# Computed substitutions in an antibody Fv against a fish ubiquitin-like protein

## Starting design and binding mode

The target was a ubiquitin-like protein from Clupeocephala, a large group of bony fishes. The binder was an antibody Fv, with its heavy chain labelled HC and its light chain LC. Residues were numbered sequentially along each chain.

Target sequence: MTSQRDLDTVNLRLILVSGKTQDFTFSPNDSATDIARHVFENWPAGWEEESVSSPSILRLIFQGRFLHGNVTLGALKLPPGRTTVMHLVARETLPEPNSHGQRNREKTTESSCCLLL

Starting design, HC and LC: VH: EVQLLESGPGLVKPSQTLSLTCTVSGGSVSDSTYVWSWIRQHPGKGLEWIGYIDASGSTNYNPSLKSRVAMSVDTSKNQFSLTLSSVTAADTAVYYCARGGSVYPLFLIWGQGTLVTVSS VL: DIQMTQSPSSLSASVGDRVTIACRASQSVKSRLNWYQQKPGKAPKLLIYAADTLRSGVPSRFSGSGSGTDFTLTISSVRPEDFATYFCQQYYSSVITFGQGTKVDIK

The predicted pose of the binder on its target:
């Protein structure tokens, strides 16, 4: 039987273009924009090389498609109690879905100037 | 919910060592996502960052205080601590502990603060 | 060290006023700038990070702008709960520094 915690939480495994992963827990009410903010606020220590200047640069990819910022996790009808995999990428690089393994985002965007600065 | 609480003596005599401890609840000082920081506020004035320590014990101190500051983490008690040696009246302040991101020092969680007065 | 200078040091406003607070860095901090609100007897509370990103739960009347050396916090229509002291903080350098604060008082 699904517990109250399972009904109130969504577990995501986020995968970077570099192949690094991290699990996060969210609410079904969290939008793609909310997720990007939370991840930025809780940026994993091992992701220093992938750091970005703002959460607004971050985009989520689920099942090969970019999520619009307003899309909530609840709207995706994800299986309860399972970890869902999504890719997290930098918006300025806007990689094609088949380019997730490429490093289109410049390493210098984290603390130095990117093309948009 | 993660909470931070400062503890330590409220009065310290000049030339002595100020010692403060921050107790973490609802989270872990061993979480490498975060750094554990001390920040102080002099009466009627602004905020001064003292330094932070990560889960591995690696520290980053404000250069203006570095010669007098030491920080440590006690994972068994889920605490992190500050010592500030050779205090003077200029060290009188409200001392806060705070949690920041290890990559982005966004101080999202603060303790309530504790006043430390340096006086004879 | 990167010095952060806020102006004005204090201001008075009526409910409904537009309030603008400036923060200037002695050298570029890019967009690595935070804004905090502090009420008397309380710890600071993060409002804005990365110069212009509102923390979840912060009212939309707050906004941040700027990059490099010059930054602004704006309250579009001030509310009674907004009378507080505001601090900027840079995190571009490994040495973290705060502005001296701007007190916003009721007129």
């Amino acid at each position: 039987m699904t517990s109250q915690r399972d009904l109130d939480t969504v577990n995501l495994r986020l995968i970077l273009v570099s192949g690094k992963t991290q699990d996060f827990t969210f609410s079904p009410n969290d939008s793609a924009t909310d997720i990007a903010r939370h991840v930025f606020e809780n940026w994993p220590a091992g992701w220093e090389e992938e750091s970005v200047s703002s959460p607004s640069i971050l985009r989520l990819i689920f099942q090969g498609r970019f999520l619009h910022g307003n899309v909530t996790l609840g709207a995706l009808k994800l299986p309860p109690g399972r970890t869902t995999v999504m890719h997290l990428v930098a918006r300025e690089t806007l990689p094609e879905p088949n380019s997730h393994g490429q490093r289109n985002r410049e390493k210098t965007t984290e603390s130095s100037c990117c093309l948009l600065l | 919910e993660v909470q931070l609480l400062e503890s330590g003596p409220g009065l310290v005599k000049p030339s002595q060592t100020l010692s403060l401890t921050c107790t973490v609840s609802g989270g872990s000082v061993s979480d490498s996502t975060y750094v554990w920081s001390w920040i102080r506020q002099h009466p009627g004035k602004g905020l001064e960052w003292i330094g932070y320590i990560d889960a591995s014990g690696s520290t980053n101190y404000n250069p203006s205080l570095k010669s007098r500051v030491a920080m440590s983490v006690d994972t068994s008690k889920n605490q992190f601590s500050l010592t500030l040696s050779s205090v003077t009246a200029a060290d009188t302040a409200v001392y806060y502990c705070a949690r920041g991101g290890s990559v982005y020092p966004l101080f999202l969680i603060w303790g309530q603060g504790t006043l430390v007065t340096v006086s004879s | 060290d990167i010095q952060m200078t806020q102006s004005p040091s204090s201001l008075s406003a009526s409910v409904g006023d537009r309030v603008t607070i400036a923060c200037r860095a002695s050298q570029s901090v890019k967009s690595r700038l935070n804004w905090y609100q502090q009420k008397p007897g309380k710890a600071p509370k993060l409002l804005i990070y990365a110069a212009d990103t509102l923390r979840s739960g912060v009212p939309s009347r707050f906004s941040g702008s700027g990059s490099g050396t010059d930054f602004t916090l704006t309250i579009s229509s001030v509310r009674p709960e907004d009378f507080a002291t505001y601090f900027c903080q840079q995190y571009y350098s490994s040495v973290i520094t705060f502005g001296q604060g701007t007190k916003v008082d009721i007129k």

All structures, and all changes in binding, were judged by a structure prediction model; nothing was tested in the lab.

In the starting model, the antibody covered a helical patch of the target (Arg37, Phe40, Glu41 and Pro55) and the adjoining loops from Asn42 to Ser54. In CDR-H1, HC Thr33 lay against target Asn42 and HC Tyr34 hydrogen-bonded to it. In CDR-H3, HC Val103 met Trp43 and Glu48, HC Tyr104 and HC Leu106 met Phe40, and HC Leu108 met Glu41. On the light chain, framework residue LC Tyr49 contacted Phe40, Glu41 and Pro55 and hydrogen-bonded to Glu41, while LC Ala50 and LC Thr53 in CDR-L2 touched Ser54 and Pro55. Each design below was compared with the incumbent, the best design at that point.

## HC Tyr104His + LC Leu54Asp + LC Arg55Lys

HC Tyr104 contacted target Phe40, Trp43 and Ser51 and hydrogen-bonded to the backbone of Val52. LC Leu54 only grazed Arg37, and LC Arg55 had no steady contact. Modelled with the target, the triple variant was seemingly a stronger binder, and it became the incumbent. His104 kept Phe40 and Trp43 and hydrogen-bonded to the Phe40 backbone; Asp54 stayed at the edge of Arg37, and Lys55 now lay against Glu41. Opposite charges at Lys55 and Glu41 may have contributed, though the three substitutions were not separated.

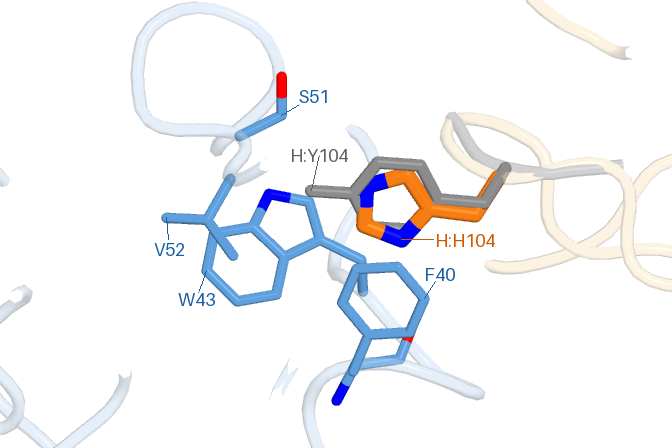
Close-up of HC Tyr104His with target Phe40, Trp43, Ser51 and Val52; the old side chain is gray, the new one orange and the target residues blue. In every panel, a dashed line is a polar contact in that particular model; the text counts only contacts that most of the models share.

## HC Leu108Val + LC Tyr49Asp

HC Leu108 lay against target Glu41, and LC Tyr49 contacted Phe40, Glu41 and Pro55 with a hydrogen bond to Glu41. The double variant was expected to fall far short of the incumbent, which was retained. The model gave no reliable placement for either new side chain. Asp49 would have put a negative charge near Glu41, a likely source of repulsion, but the pair was not resolved into its parts.

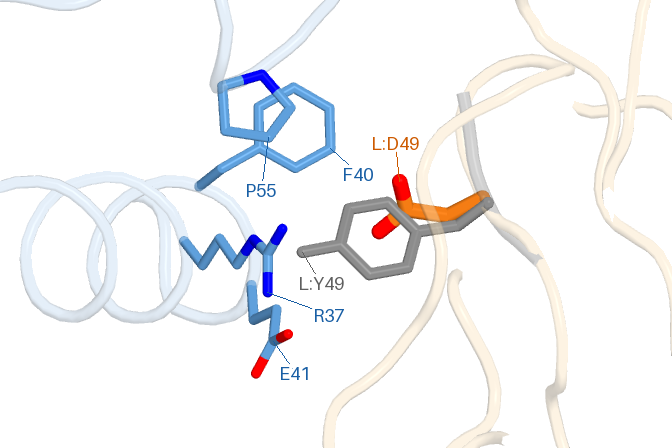
Close-up of LC Tyr49Asp, laid onto the earlier design's pose, with target Arg37, Phe40, Glu41 and Pro55.

## HC Leu106Asn + HC Leu108Ile

In the incumbent, HC Leu106 contacted target Phe40 and Glu41, and HC Leu108 contacted Glu41. Following both substitutions, predicted binding was reduced, and the incumbent stood. Asn106 kept only a marginal touch on Phe40, whereas Ile108 held its place against Glu41. HC His104 also gained a hydrogen bond to the Val52 backbone. Replacing a greasy side chain with a polar one beside Phe40 was the probable cost.

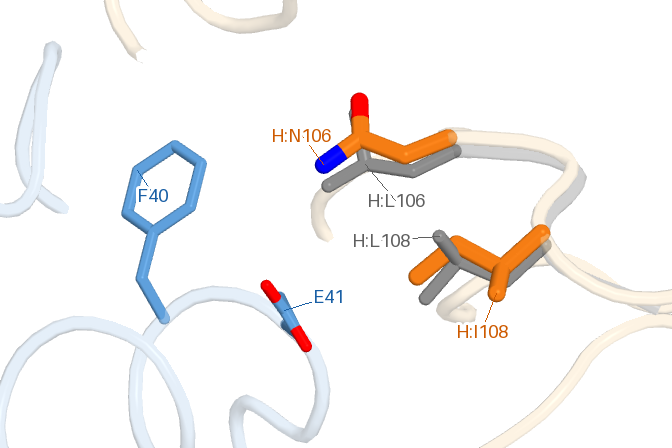
Close-up of HC Leu106Asn + HC Leu108Ile with target Phe40 and Glu41.

## HC Pro105Arg + HC Leu108Ile

HC Pro105 had no steady target contact, and HC Leu108 again lay against Glu41. Evaluated together, the substitutions were predicted to help binding, and the design became the incumbent. Yet Arg105 still made no steady contact, and Ile108 simply preserved the one to Glu41. The contacts therefore did not explain the gain, nor show which substitution supplied it.

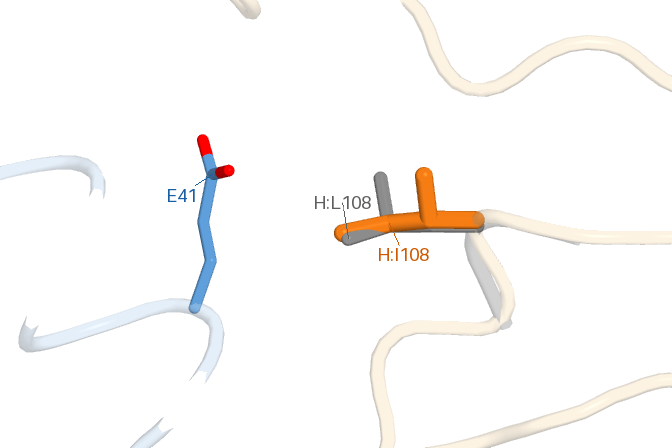
Close-up of HC Leu108Ile with target Glu41.

## HC Thr33Leu + LC Asp54Gln + LC Lys55His

HC Thr33 lay against target Asn42, LC Asp54 grazed Arg37, and LC Lys55 formed a salt bridge with Glu41. In its modelled complex, this variant was seemingly a much weaker binder, and it was set aside. Leu33 kept Asn42 and added Pro44, and Gln54 still skirted Arg37, but His55 scarcely reached Glu41. HC His104 and LC Arg32 gained hydrogen bonds to Ser51, while HC Leu106 lost Phe40. Loss of the Lys55 salt bridge was one plausible contributor among three changes.

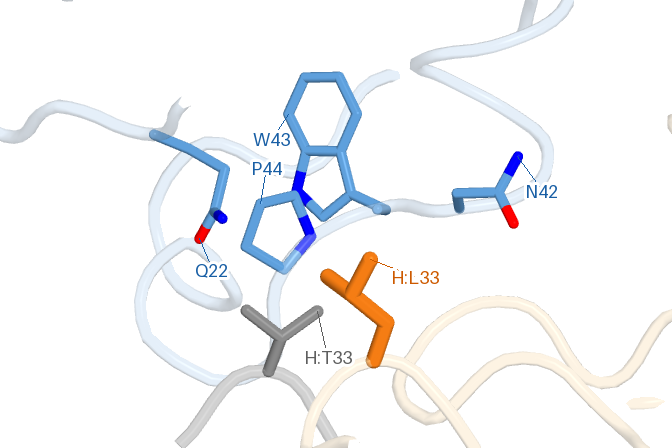
Close-up of HC Thr33Leu with target Gln22, Asn42, Trp43 and Pro44.

## HC His104Tyr + LC Tyr91Asp

HC His104 contacted target Phe40 and Trp43 and hydrogen-bonded to the Phe40 backbone; LC Tyr91, in CDR-L3, only brushed Phe40. The double variant was expected to roughly equal the incumbent, which was kept. Tyr104 restored the starting design's contacts with Phe40, Trp43 and Ser51 and its hydrogen bond to the Val52 backbone, while Asp91 touched nothing steadily. Both His and Tyr are aromatic and can hydrogen-bond, which may be why the exchange was tolerated, although Asp91 could have masked an effect.

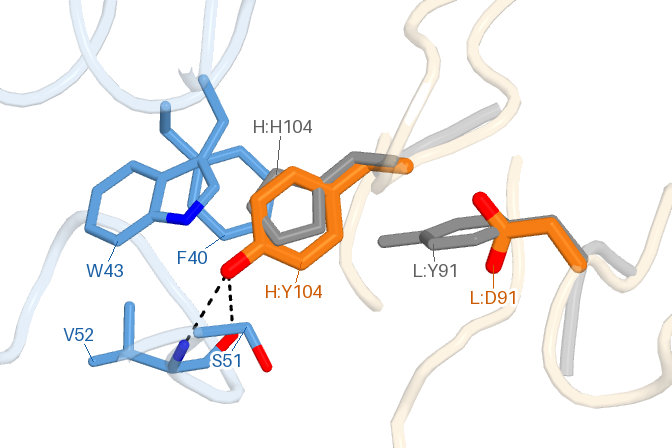
Close-up of HC His104Tyr + LC Tyr91Asp with target Phe40, Trp43, Ser51 and Val52.

## HC Ser32Ile + LC Tyr49Val

HC Ser32 made slight contact with target Ala45, and LC Tyr49 held Phe40, Glu41 and Pro55, with its hydrogen bond to Glu41. Following these substitutions, binding was predicted to be reduced, and the incumbent remained. Ile32 settled more firmly against Ala45, but Val49 retained only Phe40. Valine is smaller than tyrosine and has no hydroxyl, so the losses at position 49 probably outweighed the gain at 32.

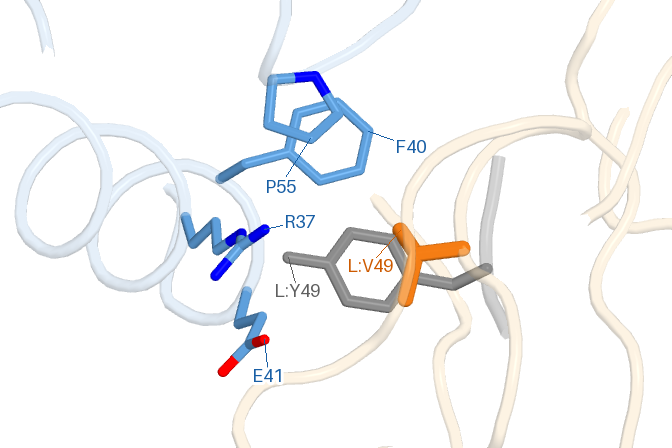
Close-up of LC Tyr49Val with target Arg37, Phe40, Glu41 and Pro55.

## HC Leu106Phe + HC Ile108Thr + LC Tyr91Trp

HC Leu106 contacted target Phe40 and Glu41, HC Ile108 contacted Glu41, and LC Tyr91 touched Phe40 lightly. The combination was predicted to hurt binding and was not carried forward. Phe106 kept both of its partners and Trp91 its light touch, but Thr108 lost steady contact. HC Val103 gained Ala45, and HC His104 gained a hydrogen bond to Ser51. The smaller, more polar Thr108 was a plausible weak point, though not an isolated one.

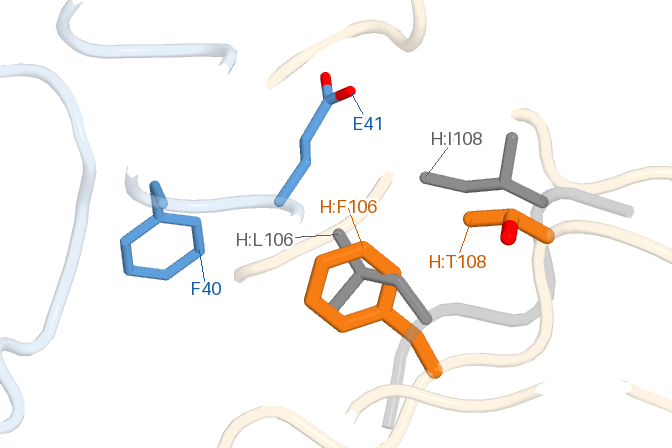
Close-up of HC Leu106Phe + HC Ile108Thr with target Phe40 and Glu41.

## HC Thr33Asn + HC Tyr34Leu + LC Arg32Asn

HC Thr33 lay against target Asn42, HC Tyr34 hydrogen-bonded to Asn42, and LC Arg32 lightly touched Ser51. As modelled on the target, the triple variant was seemingly a weaker binder, and the incumbent was retained. Asn33 moved to Pro44 and hydrogen-bonded to the Ala45 backbone, but Leu34 and Asn32 had no steady contacts. Leucine's side chain cannot hydrogen-bond, so the lost link to Asn42 probably mattered.

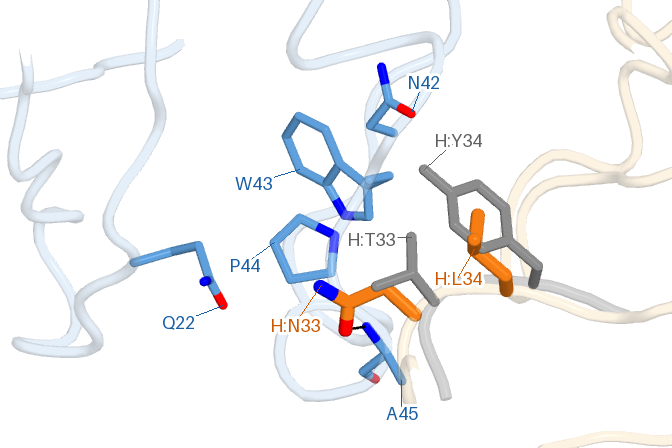
Close-up of HC Thr33Asn + HC Tyr34Leu with target Gln22, Asn42, Trp43, Pro44 and Ala45.

## LC Tyr49Trp

LC Tyr49 contacted target Phe40, Glu41 and Pro55 and hydrogen-bonded to Glu41. Given this single substitution, the variant was expected to fall far short of the incumbent, which stayed in place. Trp49 could not be placed with confidence. It is aromatic but bulkier and lacks tyrosine's hydroxyl, which suggests that aromaticity alone was not enough here.

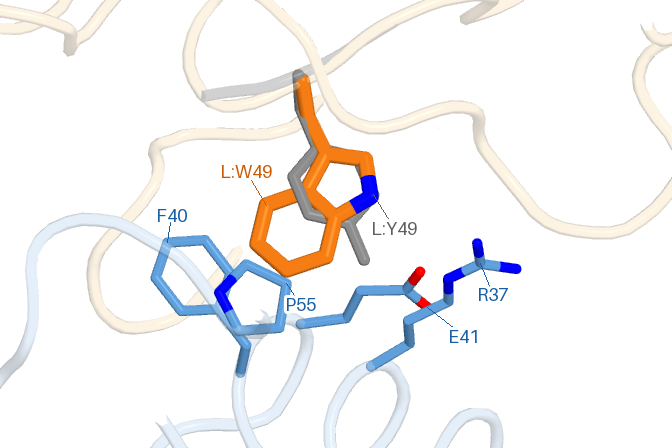
Close-up of LC Tyr49Trp, laid onto the earlier design's pose, with target Arg37, Phe40, Glu41 and Pro55.

## LC Tyr91Glu

LC Tyr91 sat at the margin of the interface, with a slight touch on target Phe40. Following this lone substitution, predicted binding was enhanced, and the design became the incumbent. Glu91 made no steady target contact, so the gain could not be traced to a new interaction; the contacts showed only that Tyr91's light touch was dispensable.

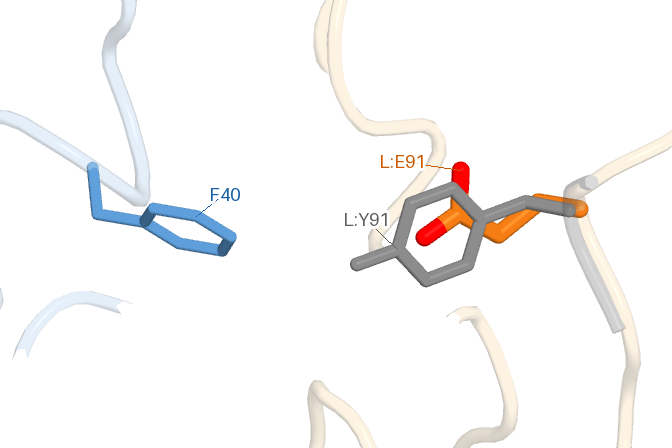
Close-up of LC Tyr91Glu with target Phe40.

## HC Ser102Arg + HC Val103Ile + HC His104Pro

HC Ser102 slightly touched target Ala45, HC Val103 contacted Trp43 and Glu48, and HC His104 contacted Phe40 and Trp43 with a hydrogen bond to the Phe40 backbone. Together, the substitutions were predicted to hurt binding badly, and the incumbent stood. Arg102 lay against Ala45, Ile103 shifted to Ser51, and Pro104 kept only Phe40; HC Leu106 also lost Phe40. Proline's side chain cannot hydrogen-bond, and contact with Trp43 disappeared at both 103 and 104, a likely shared cause.

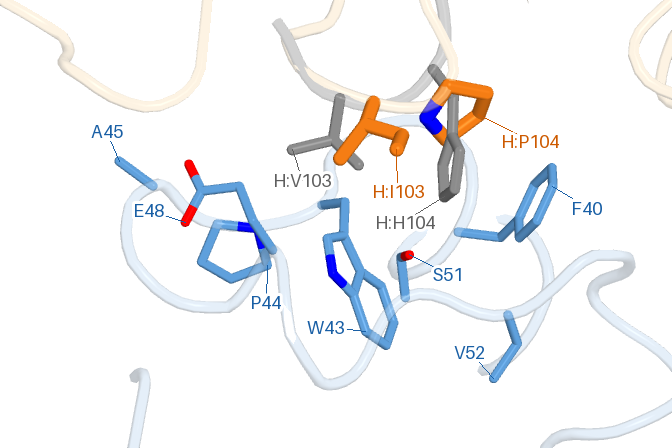
Close-up of HC Val103Ile + HC His104Pro with target Phe40, Trp43, Pro44, Ala45, Glu48, Ser51 and Val52.

## HC Leu106Asn + HC Ile108Phe + LC Asp54Tyr

HC Leu106 contacted target Phe40 and Glu41, HC Ile108 contacted Glu41, and LC Asp54 grazed Arg37. In the modelled complex, the variant was seemingly a far weaker binder, and it was dropped. Asn106 was again left with a faint touch on Phe40. Phe108 kept Glu41 and Tyr54 stayed near Arg37, but HC His104 lost its hydrogen bond to the Phe40 backbone. Polar Asn106 was again a plausible liability, with the other two changes unresolved.

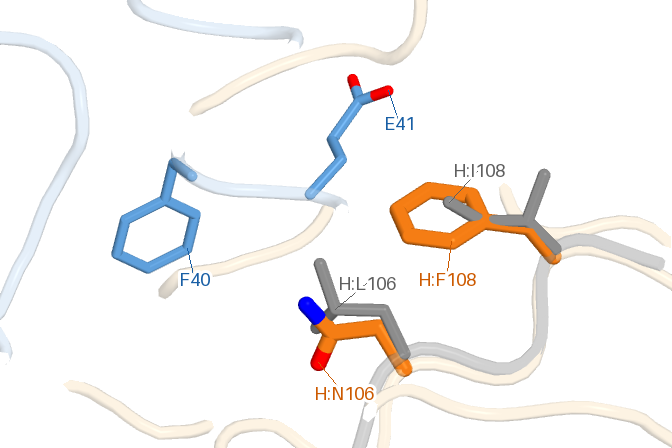
Close-up of HC Leu106Asn + HC Ile108Phe with target Phe40 and Glu41.

## HC His104Met + HC Ile108Gly

HC His104 contacted target Phe40 and Trp43 and hydrogen-bonded to the Phe40 backbone; HC Ile108 lay against Glu41. The double variant was expected to fall far short of the incumbent, which was kept. Neither new residue had a dependable modelled position. Methionine is not aromatic and glycine has no side chain to fill the space, so both sites probably lost something useful.

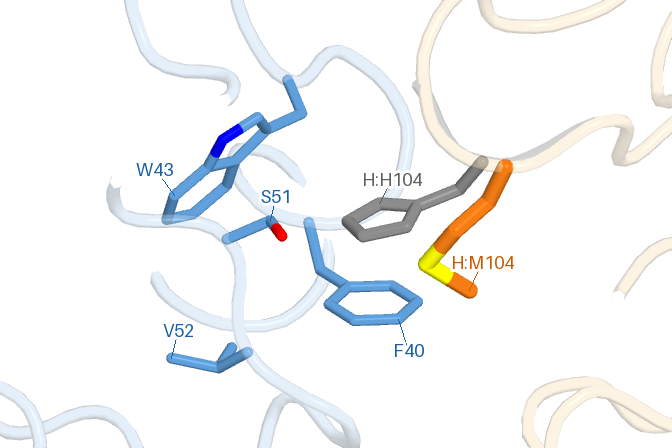
Close-up of HC His104Met, laid onto the earlier design's pose, with target Phe40, Trp43, Ser51 and Val52.

## LC Ala50Lys

LC Ala50 lay against target Phe40 and Ser54. Following this single substitution, binding was predicted to be sharply reduced, and the incumbent was unchanged. Lys50 had no trustworthy placement. A long, charged side chain probably did not suit a site occupied by a small, nonpolar one.

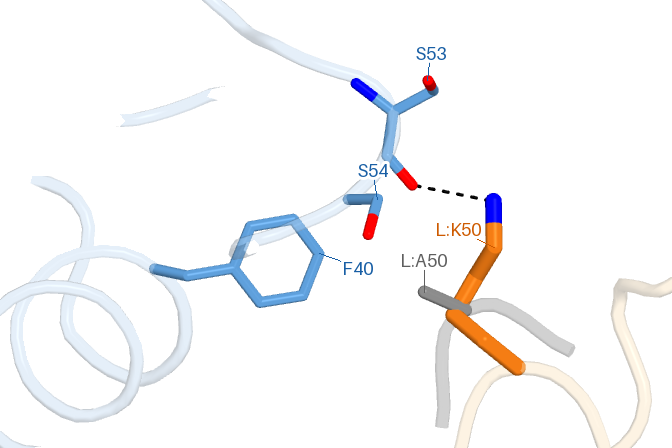
Close-up of LC Ala50Lys with target Phe40, Ser53 and Ser54.

## Final design

The best design overall was the one that introduced LC Tyr91Glu. It also carried HC Tyr104His, HC Pro105Arg, HC Leu108Ile, LC Leu54Asp and LC Arg55Lys, and was predicted to bind far better than the starting design.

Final design, HC and LC: VH: EVQLLESGPGLVKPSQTLSLTCTVSGGSVSDSTYVWSWIRQHPGKGLEWIGYIDASGSTNYNPSLKSRVAMSVDTSKNQFSLTLSSVTAADTAVYYCARGGSVHRLFIIWGQGTLVTVSS VL: DIQMTQSPSSLSASVGDRVTIACRASQSVKSRLNWYQQKPGKAPKLLIYAADTDKSGVPSRFSGSGSGTDFTLTISSVRPEDFATYFCQQEYSSVITFGQGTKVDIK

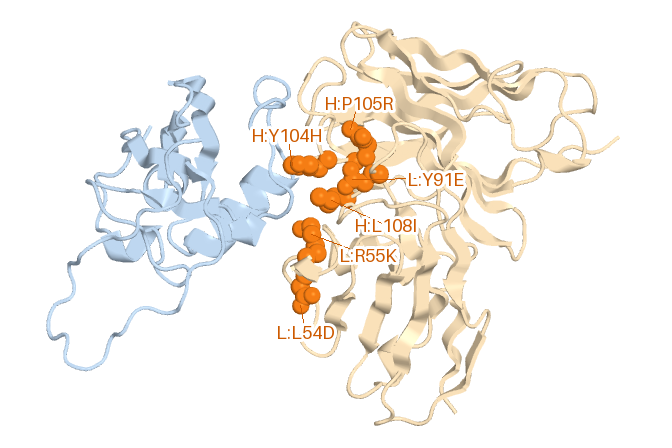
The whole final complex, with the target pale blue, the binder pale orange and the side chains that differ from the start as orange spheres.

## What this target wants from a binder

The predictions favored a tyrosine at LC 49, facing target Phe40, Glu41 and Pro55. Tryptophan failed there on its own, and aspartate and valine appeared only in weaker combinations. They also favored keeping LC 50 small, since lysine alone was strongly disfavored.

In CDR-H3, HC 104 suited histidine or tyrosine near Phe40 and Trp43, while proline and methionine appeared in much weaker designs. A greasy residue looked preferable at HC 106: both designs with asparagine did worse, and phenylalanine kept the contacts but was never tested alone. Leucine or isoleucine served at HC 108 against Glu41; valine, threonine, phenylalanine and glycine all came in losing combinations.

The evidence was softer elsewhere. Lysine at LC 55 offered a salt bridge to Glu41, and HC Thr33, HC Tyr34 and HC Val103 were best left alone, although their replacements were always tested in company. At the margin, LC 91 accepted glutamate with a predicted gain that its contacts did not explain. Overall, the predictions advised against placing negative charge beside Glu41, polar groups against Phe40, or bulk at LC 50.